# A nanobody on the helices of a bacterial dehydratase

Let's begin with the surface our binder covers. It is a helical face of a putative pterin-4-alpha-carbinolamine dehydratase from bacteria, where alanines and a leucine offer nonpolar contact alongside a histidine and several acidic side chains.

Here is the target: MAATKLSDDEVQQHMTHLPGWSRQGDSITRQYQFADFDHALEFVIAVGRAAEDVKHHPDMDIRYNKVTLTLTTHDAGGLTEADMEMAASADGAADALGAS

And here is the starting nanobody: EVQLVESGGGLVQPGGSLRLSCAASGRSFSSYILAWYRQAPGKGRELVAGIATSGLTSYADSVKGRFTISRDNAKNTLYLQMNSLRPEDTAVYYCVAVPFNRGGIPGSSSSGLQYWGQGTLVTVSS

Predicted starting complex, target first:
Amino acid sequence: MAATKLSDDEVQQHMTHLPGWSRQGDSITRQYQFADFDHALEFVIAVGRAAEDVKHHPDMDIRYNKVTLTLTTHDAGGLTEADMEMAASADGAADALGAS
Amino acid sequence: EVQLVESGGGLVQPGGSLRLSCAASGRSFSSYILAWYRQAPGKGRELVAGIATSGLTSYADSVKGRFTISRDNAKNTLYLQMNSLRPEDTAVYYCVAVPFNRGGIPGSSSSGLQYWGQGTLVTVSS
Repeated sequence: MAATKLSDDEVQQHMTHLPGWSRQGDSITRQYQFADFDHALEFVIAVGRAAEDVKHHPDMDIRYNKVTLTLTTHDAGGLTEADMEMAASADGAADALGAS
Repeated sequence: EVQLVESGGGLVQPGGSLRLSCAASGRSFSSYILAWYRQAPGKGRELVAGIATSGLTSYADSVKGRFTISRDNAKNTLYLQMNSLRPEDTAVYYCVAVPFNRGGIPGSSSSGLQYWGQGTLVTVSS
């Protein structure tokens, strides 16, 4: 099914439940910091597996113990429910691994 | 369909020990991060400990050195060994499999899914 682009109001509503994320035009981004590189790698693996399961993949930037995720839905030309769900899943994985 | 069931809670004196278990059914959790969260009366839920598929662990500062998280992938079971218990450890303890399903609520990753169950109550009191 084609993903439906969210309106600005819908994005704002989702973002109230994603306090660590910020919007950058047609994408959202968040940086996580972990205790060490091993925890950062486990986070990347967990998010990567979740992304593959739903066939929706964030951009990932890994700098030592810091990982930045960026989400958008290119086919929709903006943000969709899939971006918001992946953001929430990433927040959960980061929390379970002790991120800030 | 996946369900998580916590057990092992109870009443214990300060300084005592308890071991919590969480059994998962419906799907193997061998590829998931597993975690324990707790919620004390009148407070929000907080992470207690997490364990990655590799066995790498994370602990809240308040429980480091006293609690040990472990997993048995063959039995699809998560454990929390709690030693040197204190009154402030009193809470309902919930187990969680990551990635979370729907809306970021800790729980099952399966579609249509499981939220945290009722948890298991741990009361530390004289």

Every structure and every shift in binding we discuss comes from computation, and none has been checked by experiment. Residues are numbered sequentially along each chain, with no antibody numbering scheme.

At the outset, the binder's CDR2 lies against target D38, H39, E42 and L97. I33 in CDR1 rests on target A46 and L97, while V98 and P99 in CDR3 cover target A93 and A50. From the framework, Y37 hydrogen-bonds to target D95 and L47 meets target A96. Each round changes the best binder so far, which we'll call the incumbent.

## Round 1: N101P

N101, in the binder's CDR3, has no lasting contact with the target. Introducing N101P raises the predicted affinity, and this design becomes the incumbent. The proline finds no steady partner either, so contacts don't explain the gain. Its ring restricts the backbone and may help hold the loop in a useful shape.

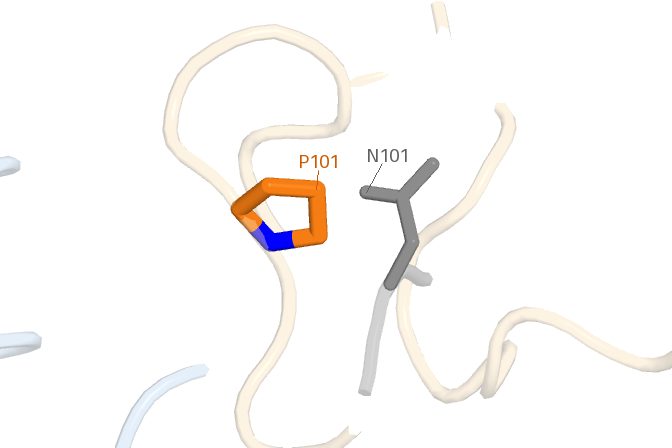
N101P, with the old binder laid onto the new pose, has its old side chain in gray and its new one in orange; target residues, blue in the close-ups, are too distant to appear here. Throughout, dashed lines are the polar contacts of just the one model drawn; the text follows the consensus of the predictions, so the two can differ.

## Round 2: G50A

G50 in CDR2 just grazes target A96. The predicted effect of G50A on binding is strongly negative. The new methyl group settles against A96, but binder T57 loses its backbone hydrogen bond to target H39, and binder S58 comes off target L97. Even this small addition seems to push CDR2 out of place.

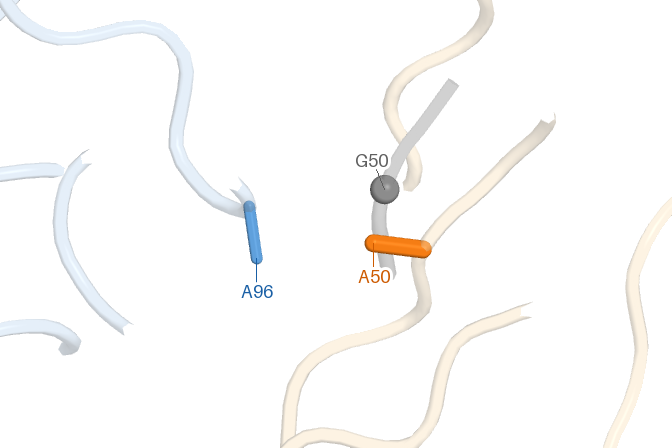
G50A is shown beside target A96.

## Round 3: S54H/S111N

S54 in CDR2 hydrogen-bonds to target E42, while S111 in CDR3 has no steady partner. Applied to the incumbent, S54H/S111N is predicted to disfavor binding heavily. H54 only brushes E42, and N111 only brushes target E85. Binder S58 gains a hydrogen bond to target H39, but binder P99 leaves target A50. Losing the bond between hydroxyl and carboxylate is a plausible cause, though we can't separate the two changes.

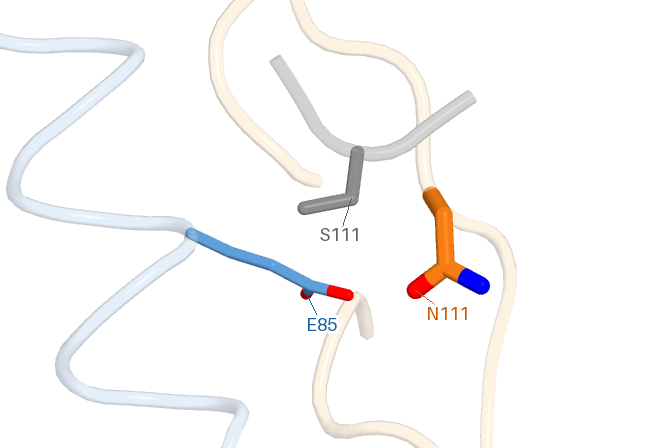
S111N appears near target E85, with the old binder laid onto the new pose.

## Round 4: T53L/F100Y/P106Y

T53 in CDR2 lightly touches target E42. In CDR3, F100 skims target S89 and P106 has no regular contact. Introducing T53L/F100Y/P106Y keeps the predicted affinity about the same, so the incumbent stays. L53 grazes target E42 and R49, Y100 still skims S89, and Y106 remains free. These side chains probably engage too little to matter here.

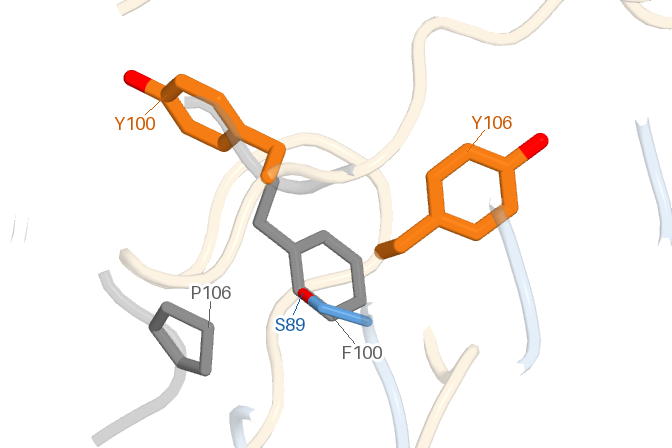
P106Y and F100Y are drawn with target S89, the old binder overlaid on the new pose.

## Round 5: L56T

L56 in CDR2 lies across target D38, H39 and E42. The computed effect of L56T on binding is negative. Threonine stays against H39 and hydrogen-bonds to D38, but no longer reaches E42. Leucine's broader packing is apparently worth more than a polar bond that must compete with water.

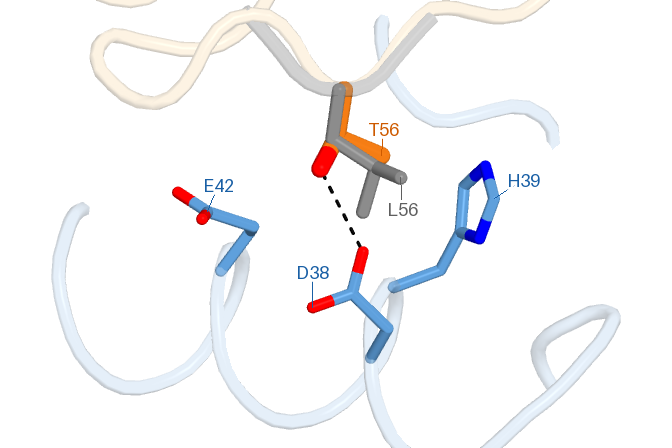
L56T is shown with target D38, H39 and E42.

## Round 6: A35I/S111K

A35 in CDR1 makes glancing contact with target A96, and binder S111 has no settled partner. Applied to the incumbent, A35I/S111K strongly disfavors predicted binding. No reliable pose emerges, so we have no new contacts to read. Crowding by the branched isoleucine is conceivable, but the lysine could also be responsible.

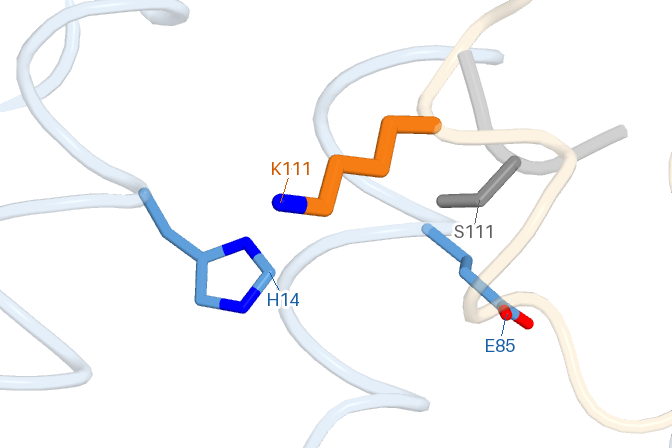
S111K is drawn with target H14 and E85.

## Round 7: F100N/L113G

Both positions are in CDR3, where F100 skims target S89 and L113 makes no sustained contact. Introducing F100N/L113G raises the modelled affinity, and we carry both changes forward.

N100 still skims S89, and G113 now brushes target A88 and S89. The firmer gains are elsewhere: binder R27 forms a salt bridge with target D53, and binder P101 settles onto target A50 and M86. Shedding bulk may let the loop sit closer, though neither change can claim the credit alone.

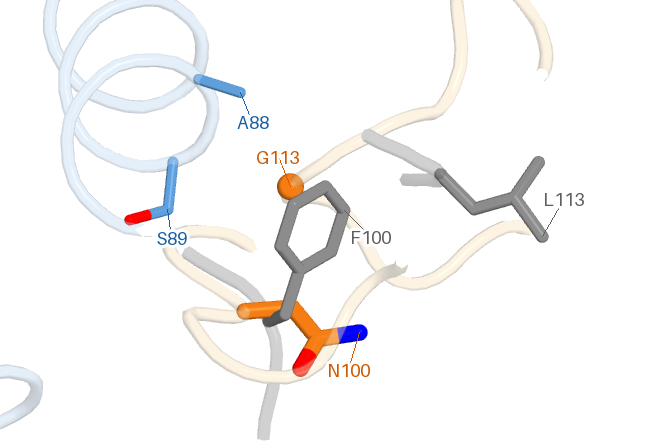
F100N and L113G appear with target A88 and S89.

## Round 8: S31G/S58A/Q114A

S31 in CDR1 grazes target R49, S58 in CDR2 rests on target L97, and Q114 in CDR3 lies against target G92. The predicted effect of S31G/S58A/Q114A on binding is positive, and all three join the incumbent.

G31 lightly touches target A46 and R49, A58 stays on L97, and A114 has no steady partner. Meanwhile, binder P106 reaches target H17. A methyl group should suit leucine better than a hydroxyl does, but the benefit belongs to the set.

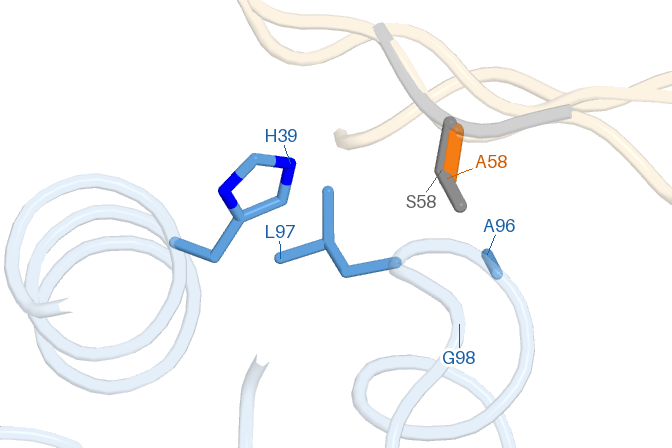
S58A is shown among target H39, A96, L97 and G98.

## Round 9: P99G

P99 in CDR3 now sits against target A46, A50, S89 and A93. Applied to the incumbent, P99G is predicted to disfavor binding severely. Glycine holds none of those contacts. Further along, binder R102 loses its hydrogen bond and salt bridge to target D53, and binder I105 leaves target H14. The ring probably both fills the space among small target residues and braces the loop beyond it.

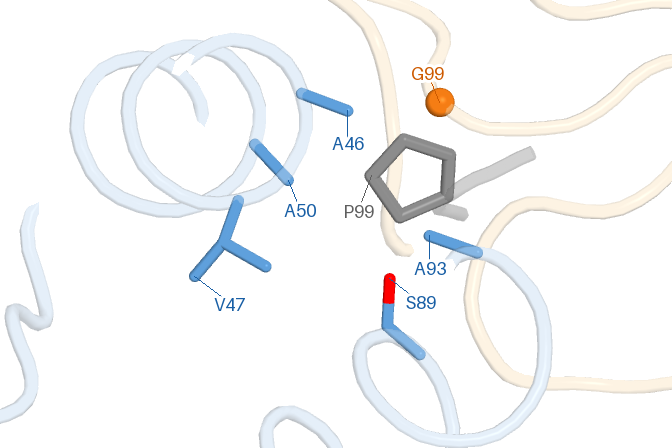
P99G is drawn with target A46, V47, A50, S89 and A93.

## Round 10: V98I/P99G

Binder V98 covers target G92 and A93, next to P99 on its alanine-rich patch. Introducing V98I/P99G lowers the expected affinity. I98 keeps valine's partners, while G99 only grazes target A50 and S89. Binder N100 gains a hydrogen bond to target D53, but R102 loses its salt bridge there and its contact with target V54, and I105 leaves target H14. The loss is milder than with P99G alone, so isoleucine may partly compensate.

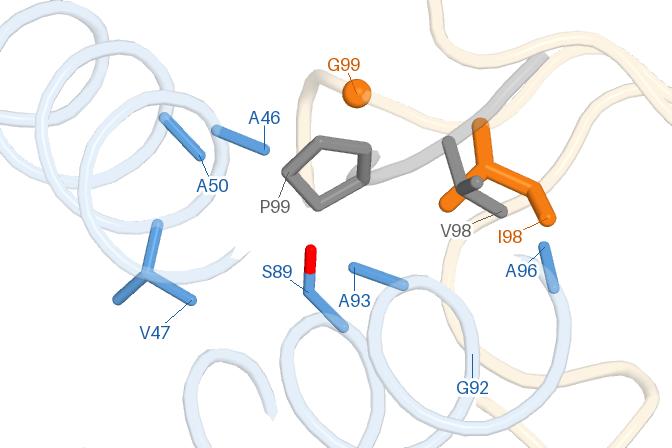
P99G and V98I appear with target residues including A46, A50, S89, G92 and A93.

## Round 11: Y32F/P99G/S111P

Neither Y32 in CDR1 nor S111 in CDR3 steadily touches the target, whereas P99 meets target A46, A50, S89 and A93. The modelled effect of Y32F/P99G/S111P on binding is negative. F32 and P111 remain unengaged, and G99 merely brushes A46 and A50. Binder Y37 gains packing against target D95, but R102 and I105 in CDR3 lose contacts. The missing ring at 99 is the likeliest cause.

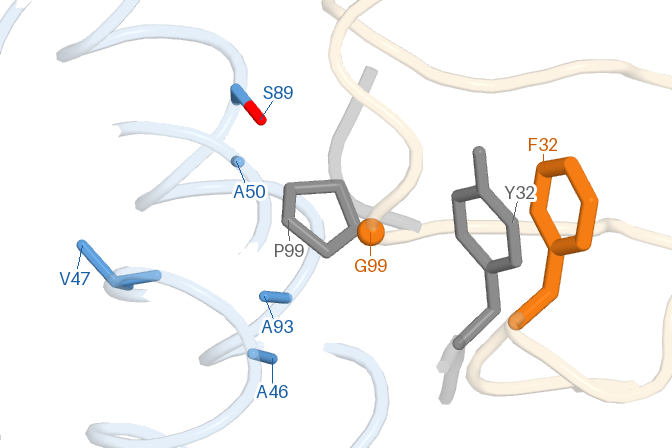
P99G and Y32F are shown with target A46, V47, A50, S89 and A93.

## Round 12: T57A/P99G/I105V

T57 in CDR2 hydrogen-bonds through its backbone to target H39. In CDR3, P99 occupies its patch and I105 rests on target H14, E81 and E85. Applied to the incumbent, T57A/P99G/I105V disfavors computed binding.

A57 keeps the backbone bond, and G99 makes one to target S89. However, V105 has no lasting contact, binder V98 leaves target A93, and binder R102 loosens its hold on target D53 and V54. The new bond seems a poor exchange for that packing.

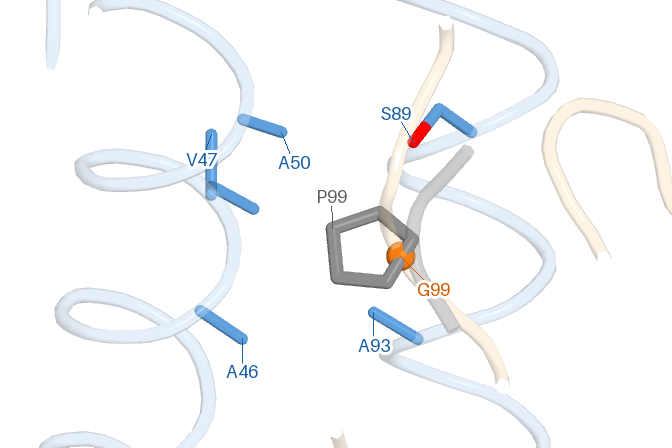
P99G appears beside target A46, V47, A50, S89 and A93.

## Round 13: T57A/P99G

Again we start from binder T57 bonded to target H39 and P99 among the target's alanines, this time leaving I105 alone. Introducing T57A/P99G sharply lowers the predicted affinity. A57 and G99 make backbone bonds to target H39 and S89, but R102 loses its salt bridge, and I105 slips off target H14 and E81. So keeping isoleucine doesn't rescue the loop. The contacts don't explain why this fares worse than the version with valine.

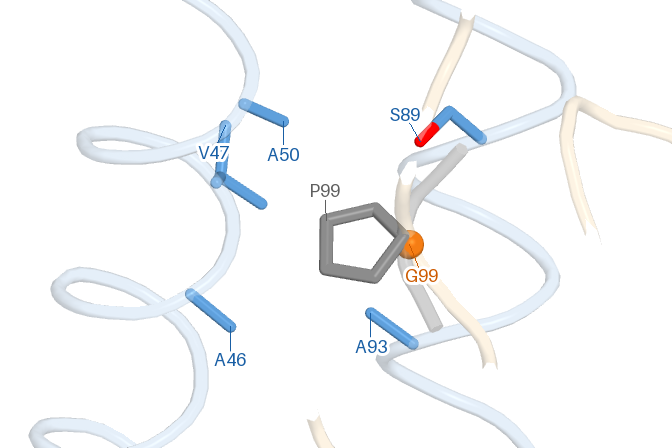
P99G is seen with target A46, V47, A50, S89 and A93.

## Round 14: G31S/P101N/G113L

Binder G31 grazes target A46 and R49, P101 lies on target A50, V54 and M86, and G113 skims target A88 and S89. The predicted effect of G31S/P101N/G113L on binding is negative.

All three restore starting residues. S31 still grazes R49, and L113 has no steady partner. N101 leans on target D53 and hydrogen-bonds to it, while binder R102 loses its hold on D53 and V54. Asparagine may compete with the arginine while giving up proline's nonpolar fit, though this round doesn't isolate it.

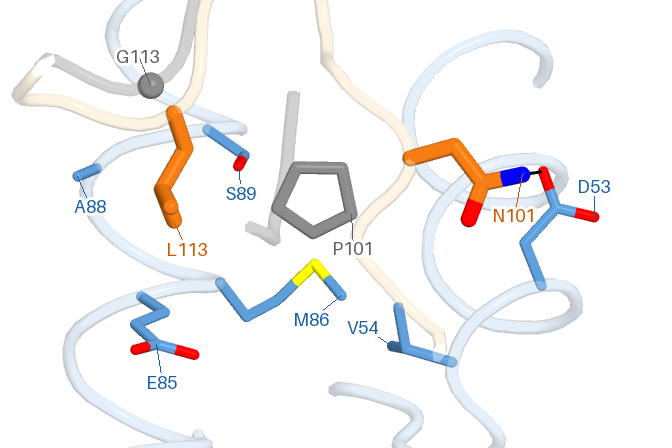
P101N and G113L appear with target D53, V54, E85, M86, A88 and S89, the old binder laid onto the new pose.

## Round 15: P99S/I105T/G113H

Within CDR3, P99 covers the alanine-rich patch, I105 meets target H14, E81 and E85, and G113 brushes target A88 and S89. Applied to the incumbent, P99S/I105T/G113H is expected to disfavor binding.

H113 presses against E85, A88 and S89 and hydrogen-bonds to the E85 backbone. Yet S99 and T105 hold nothing steadily, R102 loses its bonds to target D53, and P106 leaves target H17. The histidine's contacts apparently can't make up for a loop that has let go elsewhere.

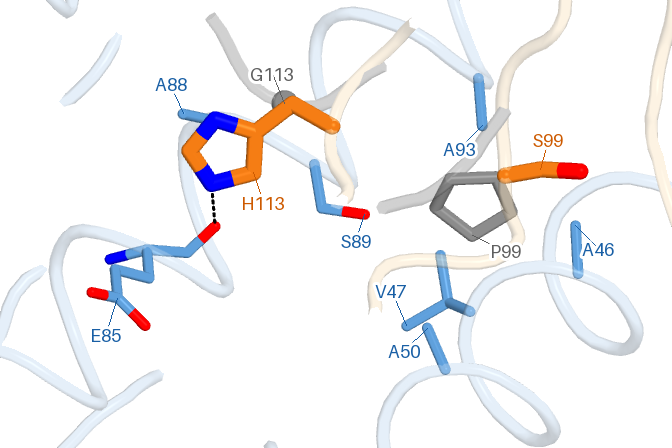
P99S and G113H are drawn with target residues including A46, A50, E85, A88 and S89.

## Round 16: A58W

A58 in CDR2 rests on target L97. Introducing A58W greatly lowers the computed affinity. Tryptophan spreads over target H39, A96 and L97 and hydrogen-bonds to the A96 backbone, and binder Y37 and N100 gain hydrogen bonds too. But T57 loses its bond to target H39, I33 leaves target A93, and P101 leaves target M86. Such scattered losses suggest that the large ring tilts the whole binder.

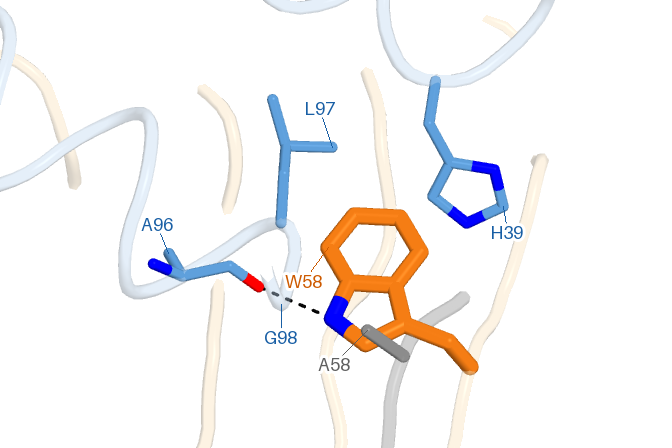
A58W is shown among target H39, A96, L97 and G98.

## Round 17: G113F

G113 in CDR3 lightly touches target A88 and S89. The modelled effect of G113F on binding is negative. Phenylalanine lies against target A88 and G92 with no evident losses elsewhere, so contacts alone don't account for this. Glycine may allow a backbone shape or close approach that larger residues resist, which would also fit the leucine and histidine designs.

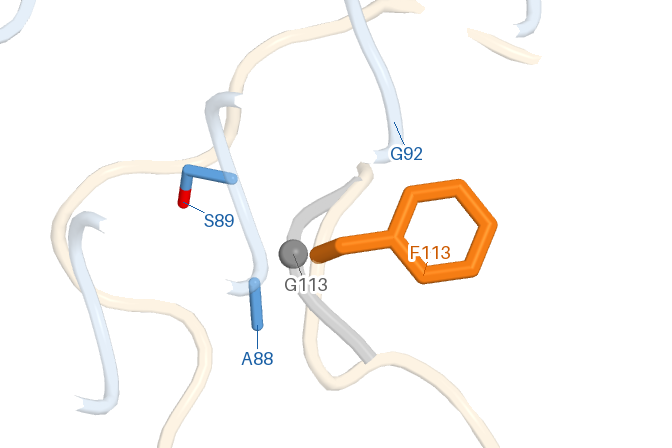
G113F appears with target A88, S89 and G92.

## Round 18: S111P

S111 in CDR3 has no persistent target contact. Applied to the incumbent, S111P is predicted to be roughly neutral for binding, and we don't carry it forward. P111 is likewise unengaged, and binder P106 comes off target H17 at little apparent cost. The loop seems to tolerate a proline here.

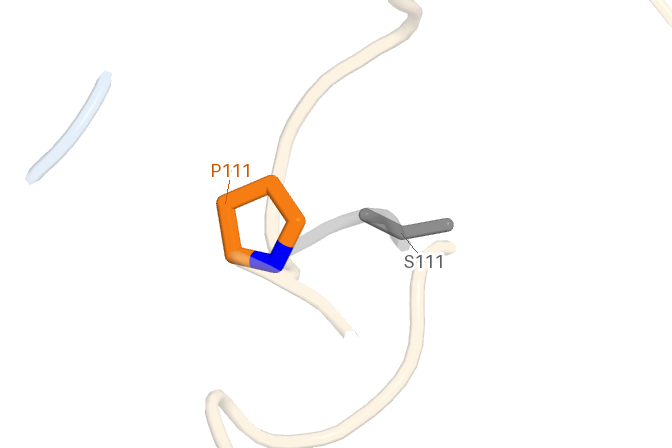
S111P is shown with the old binder laid onto the new pose and no target residue near enough to draw.

## The overall best: S31G/S58A/F100N/N101P/L113G/Q114A

Our best design is the incumbent from round 8, which also carries the changes from rounds 1 and 7. It is predicted to bind far better than the starting nanobody.

Here is its sequence: EVQLVESGGGLVQPGGSLRLSCAASGRSFSGYILAWYRQAPGKGRELVAGIATSGLTAYADSVKGRFTISRDNAKNTLYLQMNSLRPEDTAVYYCVAVPNPRGGIPGSSSSGGAYWGQGTLVTVSS

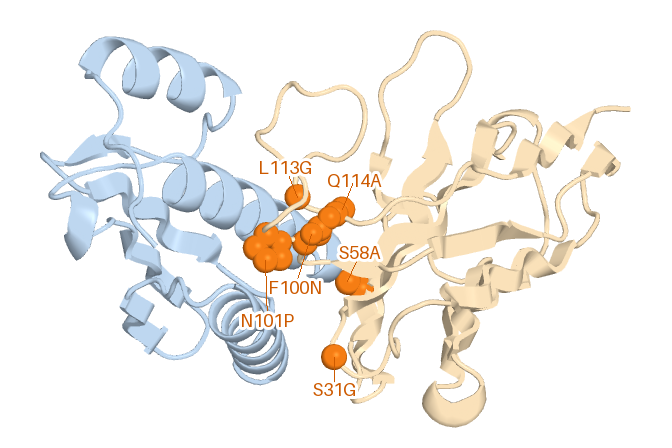
The whole complex has the target in pale blue and the binder in pale orange, with orange spheres for side chains that differ from the start.

So what does this target want from a binder? The predictions favor compact nonpolar side chains against its alanine-rich helices. The best support is for proline at binder 99, against target A46, A50, S89 and A93, and at 101, against target A50, V54 and M86. Binder I33, L47 and V98 extend that packing, while I105 and P106 reach target H14 and H17. In CDR2, the predictions favor glycine at 50, leucine at 56 and a small residue at 58.

Around this core, the favored design makes polar links: binder R27 and R102 to target D53, Y37 to target D95, S54 to target E42, and the T57 backbone to target H39. None of these is tested in isolation.

What the predictions advise against is replacing proline 99 with glycine or serine, trading leucine 56 for threonine, and adding bulk at 50, 58 or 113. Larger side chains at those three positions gain local contacts while the design as a whole fares worse, so the modelled preference is to keep them small.